Designing a minibinder against a cation:proton antiporter regulatory subunit

The target is a cation:proton antiporter regulatory subunit from the Terrabacteria group, possibly a single domain of it.

Target sequence: MPEIEETALPGLGVRFEFRSDEGHRIGVVHHRNGRRELFVCTPADIDSAALTLQLSDDESHALADALGGSSVIESLGAIQQIAGLAIDWLPVEPGTPYVGKAIGDAEVRTRTGVSVVAVIRGDEAHPAPGTEFTFESGDLVVVVGTADGIKTVRTLLTAG

Starting binder sequence: GASEFVQKLARKIKNHPDEILEEYPGMTAEEIADELKKAAKKYLEEDVEEGIITEREMIVMAEIYREIFKQMIRKVMQ

A model of the two together, with the target as the first chain:
Amino acid sequence: MPEIEETALPGLGVRFEFRSDEGHRIGVVHHRNGRRELFVCTPADIDSAALTLQLSDDESHALADALGGSSVIESLGAIQQIAGLAIDWLPVEPGTPYVGKAIGDAEVRTRTGVSVVAVIRGDEAHPAPGTEFTFESGDLVVVVGTADGIKTVRTLLTAG
Amino acid sequence: GASEFVQKLARKIKNHPDEILEEYPGMTAEEIADELKKAAKKYLEEDVEEGIITEREMIVMAEIYREIFKQMIRKVMQ
């Protein structure tokens, strides 16, 4: 599995890149304005982009899907911070007090300011789960909120 | 609210996929998901006006719902 290198670009955004098996340097720049720039450098000239493309949000999603993003988890993983909120998916660990607890009883939003947007159970997505929806061990809870709020929820869902 | 609408829509995609596909004839999963996002967004906008969620939350939730709907539609198209 290739290691993705992350480089901060002050005033511009963040660059993610890796080397392919054939030696190409492949990467994406996440601009602060929300735009995505895809680049490819050939092995013959690794410091100069042979191809640079500006991608809209819709085009970025279409490309991710075409490259093999067939699972909900993989598709949501392509969603970075949008509108200044963090998005995360948090595992429900065995033996925590949340296993078997209804979402309404957990009071996640009240306690942390974080919204539970979906629960991923195996290959099945449960968007907008109702208050009676019960957490199970191994669930991935999709949340939206501040980074600090999400850290709190992660601790609640992973600590026994 | 938006949560009730999204729950009903998810159940419809799972349990009655033919009805969903007949509502959007000839459309790709991406195109259907865009339409379902628009429908959900109307309810999200009401939730913002009622103070249930913020505008920033609405923007993020709409994109998450779109991606989930798209994958659910693709699954039933297979």

Every structure and outcome here comes from computational prediction of the binding interface, not from measurement.

1. Does Ile52Tyr + Glu63Asp push the binder's predicted affinity up or down? Up. In a binder loop, Ile52 only grazes target Arg109, whereas Tyr52 makes a backbone hydrogen bond with it. In the binder's fourth helix, Glu63 lies against target Ile82 and near the like-charged Asp57; the shorter Asp63 rests on target Ile79 instead. The added bond or reduced repulsion could help, but this round cannot separate them. Both mutations are kept.

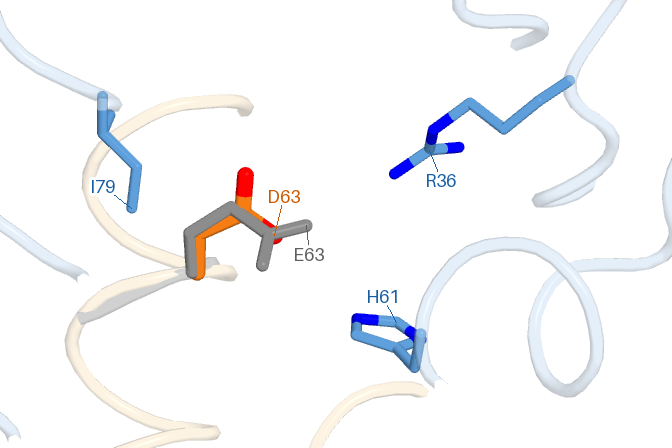
Glu63Asp near target Arg36, His61 and Ile79, with the old binder laid onto the new pose (old side chain gray, new orange, target residues blue). Each close-up shows one of several predicted models, with close polar atoms joined by dashes; the text goes by what most predictions agree on, which may be fewer bonds.

2. Does Glu49Trp + Glu67Phe make the binder less effective in the model? Yes, far less. Glu49, in the third helix, has no lasting target contact, while Glu67, in the fourth, touches target Ser75 near Asp65. The variant cannot be placed reliably on the target. Either bulky ring might be responsible, and both are dropped.

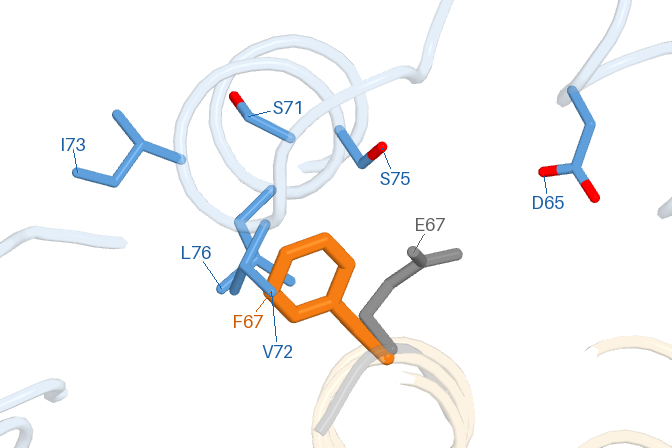
Glu67Phe overlaid on the earlier pose, near target Asp65, Val72, Ser75 and Leu76.

3. Does Val60Gln compromise predicted recognition of the target? Yes, severely. Val60, in the fourth helix, nestles against target Leu85, Ile87 and Val144, and with glutamine no dependable complex emerges. A longer, polar side chain probably fits this greasy patch badly, with few partners for its amide. Val60 stays.

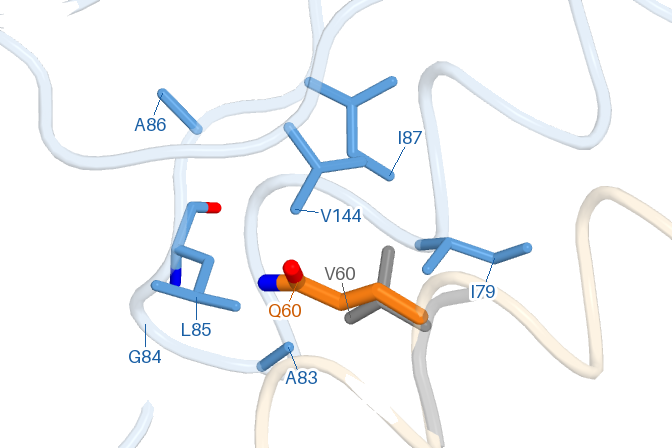
Val60Gln overlaid on the earlier pose, near target Leu85, Ile87 and Val144.

4. How is modelled binding affected by Glu67Val? Positively. Glu67 touches target Ser75 and brings its negative charge close to target Asp65. Valine removes that charge and fits against target Val72, Ser75, Leu76 and Ile79. A compact hydrophobic group apparently suits this largely nonpolar helical surface, and Val67 joins the best design so far.

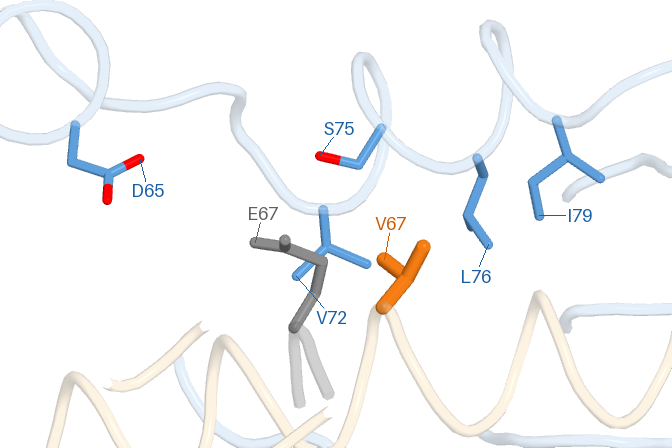
Glu67Val beside target Asp65, Val72, Ser75, Leu76 and Ile79.

5. What would you predict Ile68Glu does to target engagement? Probably much weaker engagement. Ile68, in the fourth helix, leans on target Pro127, while the glutamate variant has no trustworthy bound arrangement. The likely cost is putting a charge against a nonpolar ring that cannot compensate for lost water. Ile68 is retained.

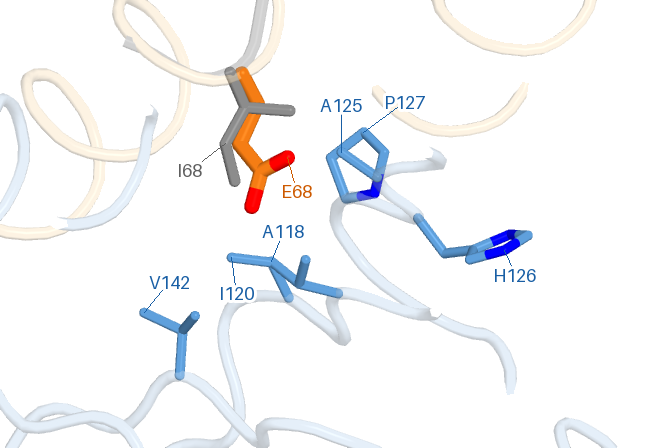
Ile68Glu overlaid on the earlier pose, near target Ala118, Ile120, Pro127 and Val142.

6. Which word describes the predicted binding consequence of Lys14Arg + Ile53Ala? Decline, and a steep one. Lys14, in the first helix, forms a salt bridge with target Glu124, and loop residue Ile53 skims target Arg109. The variant docks differently, with Arg14 brushing target Gln81 and Ile82, and Ala53 against target Val72. These contacts do not reveal which mutation causes the shift. Neither is kept.

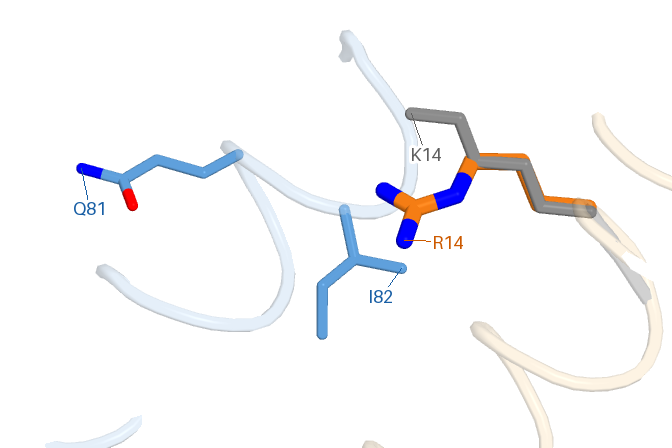
Lys14Arg near target Gln81 and Ile82, with the old binder laid onto the new pose.

7. In your opinion, does Gln7Phe + Val67His move predicted affinity up or down? Sharply down. Gln7, in the first helix, hydrogen-bonds to the backbone of target Ala128, and Val67 covers the target patch around Leu76. The variant yields no credible pose. Phenylalanine's side chain cannot make that bond, and histidine is larger and more polar than valine, so either could be at fault. Both are discarded.

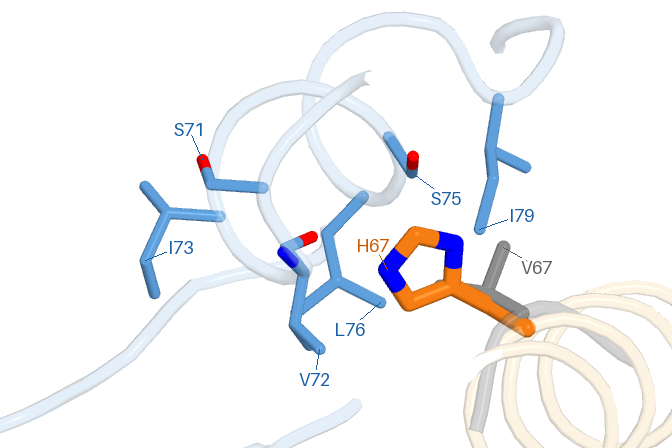
Val67His overlaid on the earlier pose, near target Val72, Ser75, Leu76 and Ile79.

8. Is Ala10Tyr expected to make the binder less effective? No, about equally effective. Ala10, in the first helix, touches target Pro127. Tyrosine keeps that contact, reaches target His126, and hydrogen-bonds to it and Glu124. However, binder Gln71 loses its bond to the target's Asp123 backbone, and binder Met72 leaves Pro127. Gains and losses may cancel, and Ala10 stays.

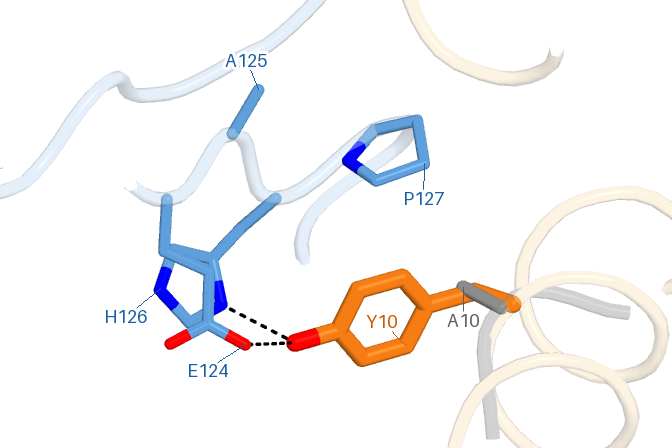
Ala10Tyr beside target Glu124, Ala125, His126 and Pro127.

9. Does Asp63Glu compromise recognition in the model? No, recognition is essentially unaffected. Both acids rest on target Ile79, although binder Val67 loses touch with target Val72. The extra methylene seems tolerable here, suggesting that shortening this side chain need not explain the gain in round 1. Asp63 remains.

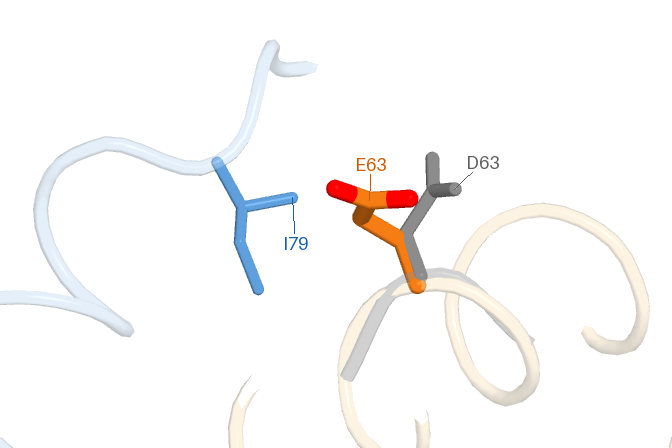
Asp63Glu beside target Ile79, with the old binder laid onto the new pose.

10. How does Arg74Phe affect predicted binding? Positively. Arg74, late in the fourth helix, forms a salt bridge with target Asp65, whereas Phe74 makes no persistent target contact. Binder Met61 also loses its contact with target Val117. The contacts do not explain the gain, though the salt bridge appears dispensable. Phe74 is carried forward.

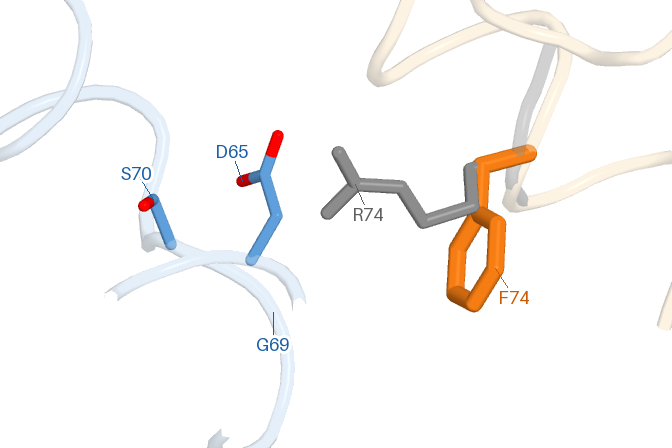
Arg74Phe near target Asp65, Gly69 and Ser70.

11. With Phe74 in place, what do you predict Asp63Glu does to engagement? Probably weaker engagement. Asp63 lies on target Ile79, but Glu63 moves to target Ile82, which binder Arg56 and Ile59 no longer touch. Arg56 also loses its hydrogen bond to the target's Ala83 backbone. New contacts, of Arg56 with target Ala83 and Leu85 and of binder Glu57 with target Ser115, apparently fail to compensate. Compared with round 9, this suggests that a mutation's effect depends on the surrounding sequence. Asp63 is kept.

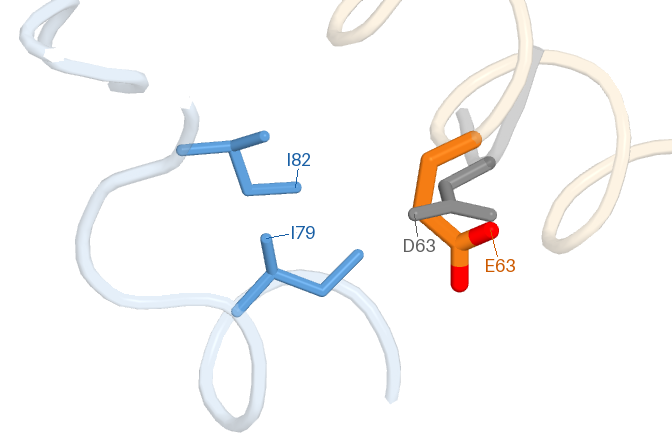
Asp63Glu beside target Ile79 and Ile82.

12. What binding change is predicted for Gln71Trp? Negligible. Gln71, in the fourth helix, touches target Val72 and hydrogen-bonds to the Asp123 backbone. Tryptophan gives up the bond but spreads across target Val72, Ile120, Asp123, Glu124 and Ala125. Binder Met72 gains target Ala125, while binder Val67 loses target Val72. Broader packing may merely offset the losses, and Gln71 stays.

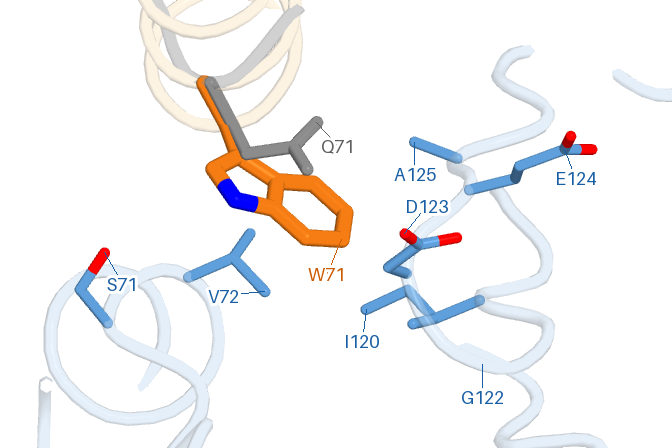
Gln71Trp beside target Val72, Ile120, Asp123, Glu124 and Ala125.

13. Would you expect Arg56Ala to push affinity up or down? Neither direction, it seems. Arg56, early in the fourth helix, lies along target Ile82 and hydrogen-bonds to the Ala83 backbone. Alanine only brushes target Ile82 and Leu85, so arginine's contacts probably contribute little overall. With nothing gained, Arg56 remains.

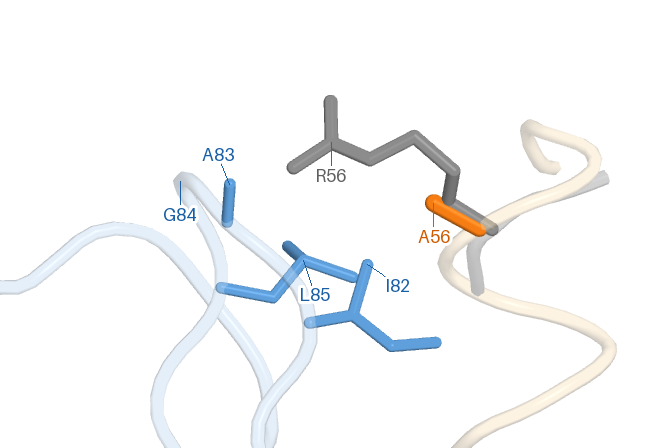
Arg56Ala beside target Ile82, Ala83, Gly84 and Leu85.

14. Does Lys14Glu + Arg56Gln leave the modelled binder less effective? No, it performs about as well. Lys14 now only grazes target Glu124, and Glu14 similarly grazes target Ala125. Gln56 keeps the contact with target Ile82 but lacks the backbone bond. Neither positive charge appears essential, although opposing effects could be hidden in the pair. Neither mutation is adopted.

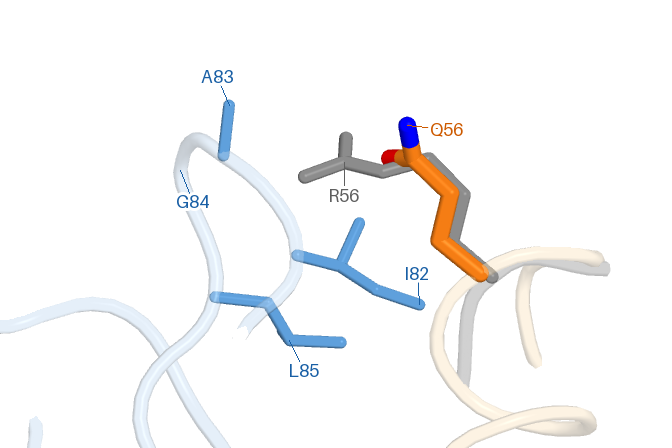
Arg56Gln beside target Ile82, Ala83, Gly84 and Leu85.

15. Is Arg56Asn predicted to compromise recognition? No, recognition hardly changes. Asparagine still touches target Ile82, without arginine's bond to the Ala83 backbone, and binder Val60 slips off target Leu85. Position 56 again seems permissive, and the best design so far is unchanged.

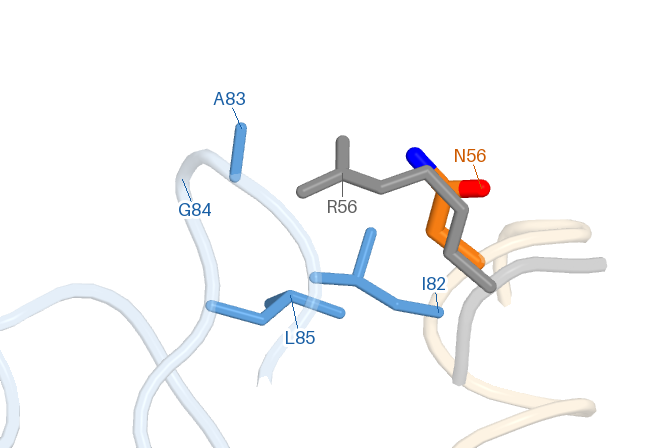
Arg56Asn beside target Ile82, Ala83, Gly84 and Leu85.

16. How is computed binding affected by Arg56Phe + Ile64Val? Negatively. Phe56 lies against target Ile82 and Ala83 without the hydrogen bond. In the middle of the same helix, Ile64 reaches target Leu76, Ile87, Val117 and Val142, but the smaller valine misses Val142. Binder Met61 regains target Val117, and binder Val67 loses target Val72. Given the tolerance at 56, an underfilled pocket at 64 is plausible, but neither mutation is tested alone. Both are dropped.

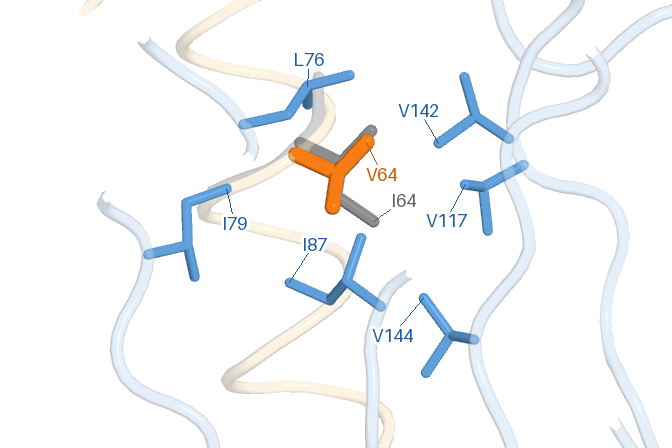
Ile64Val among target Leu76, Ile79, Ile87, Val117, Val142 and Val144.

The best design overall comes from round 10 and carries Ile52Tyr + Glu63Asp + Glu67Val + Arg74Phe. Its predicted binding is far better than the starting binder's, and its interface is modelled with confidence.

Final binder sequence: GASEFVQKLARKIKNHPDEILEEYPGMTAEEIADELKKAAKKYLEEDVEEGYITEREMIVMADIYRVIFKQMIFKVMQ

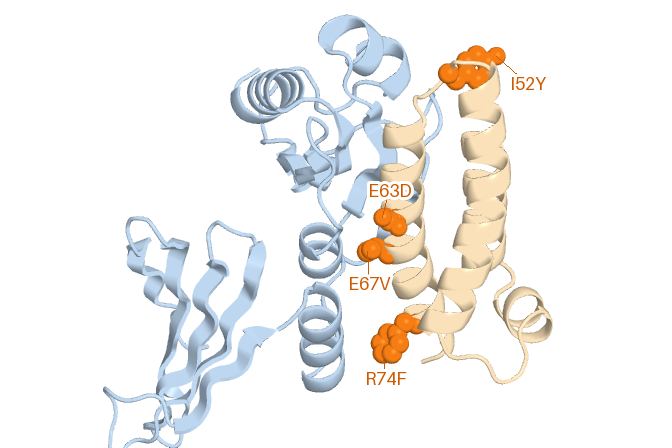
The final complex, with the target pale blue, the binder pale orange and the side chains that differ from the start as orange spheres.

The predictions favor a hydrophobic stripe along the binder's fourth helix: Val60 against target Ile82, Leu85, Ile87 and Val144; Ile64 reaching target Val142; compact Val67 on the target helix around Leu76; and Ile68 on target Pro127. They disfavor glutamine at 60 and glutamate at 67 or 68. Rings at 67 and a smaller residue at 64 are suspect, though tested only in pairs.

Binder Val6, Ala10, Tyr65 and Met72 also surround target Pro127. Polar contacts complete the modelled interface, linking binder Gln7 to the target's Ala128 backbone, binder Glu57 to target Arg109, and binder Gln71 and Lys75 to target Asp123, though their individual worth is not established.

In the final setting, the predictions prefer aspartate to glutamate at 63. They also support Phe74, and Tyr52 as part of its pair, although neither keeps a steady target contact. Position 56 tolerates several side chains, and larger aromatics at 10 or 71 add contacts without improving predicted binding.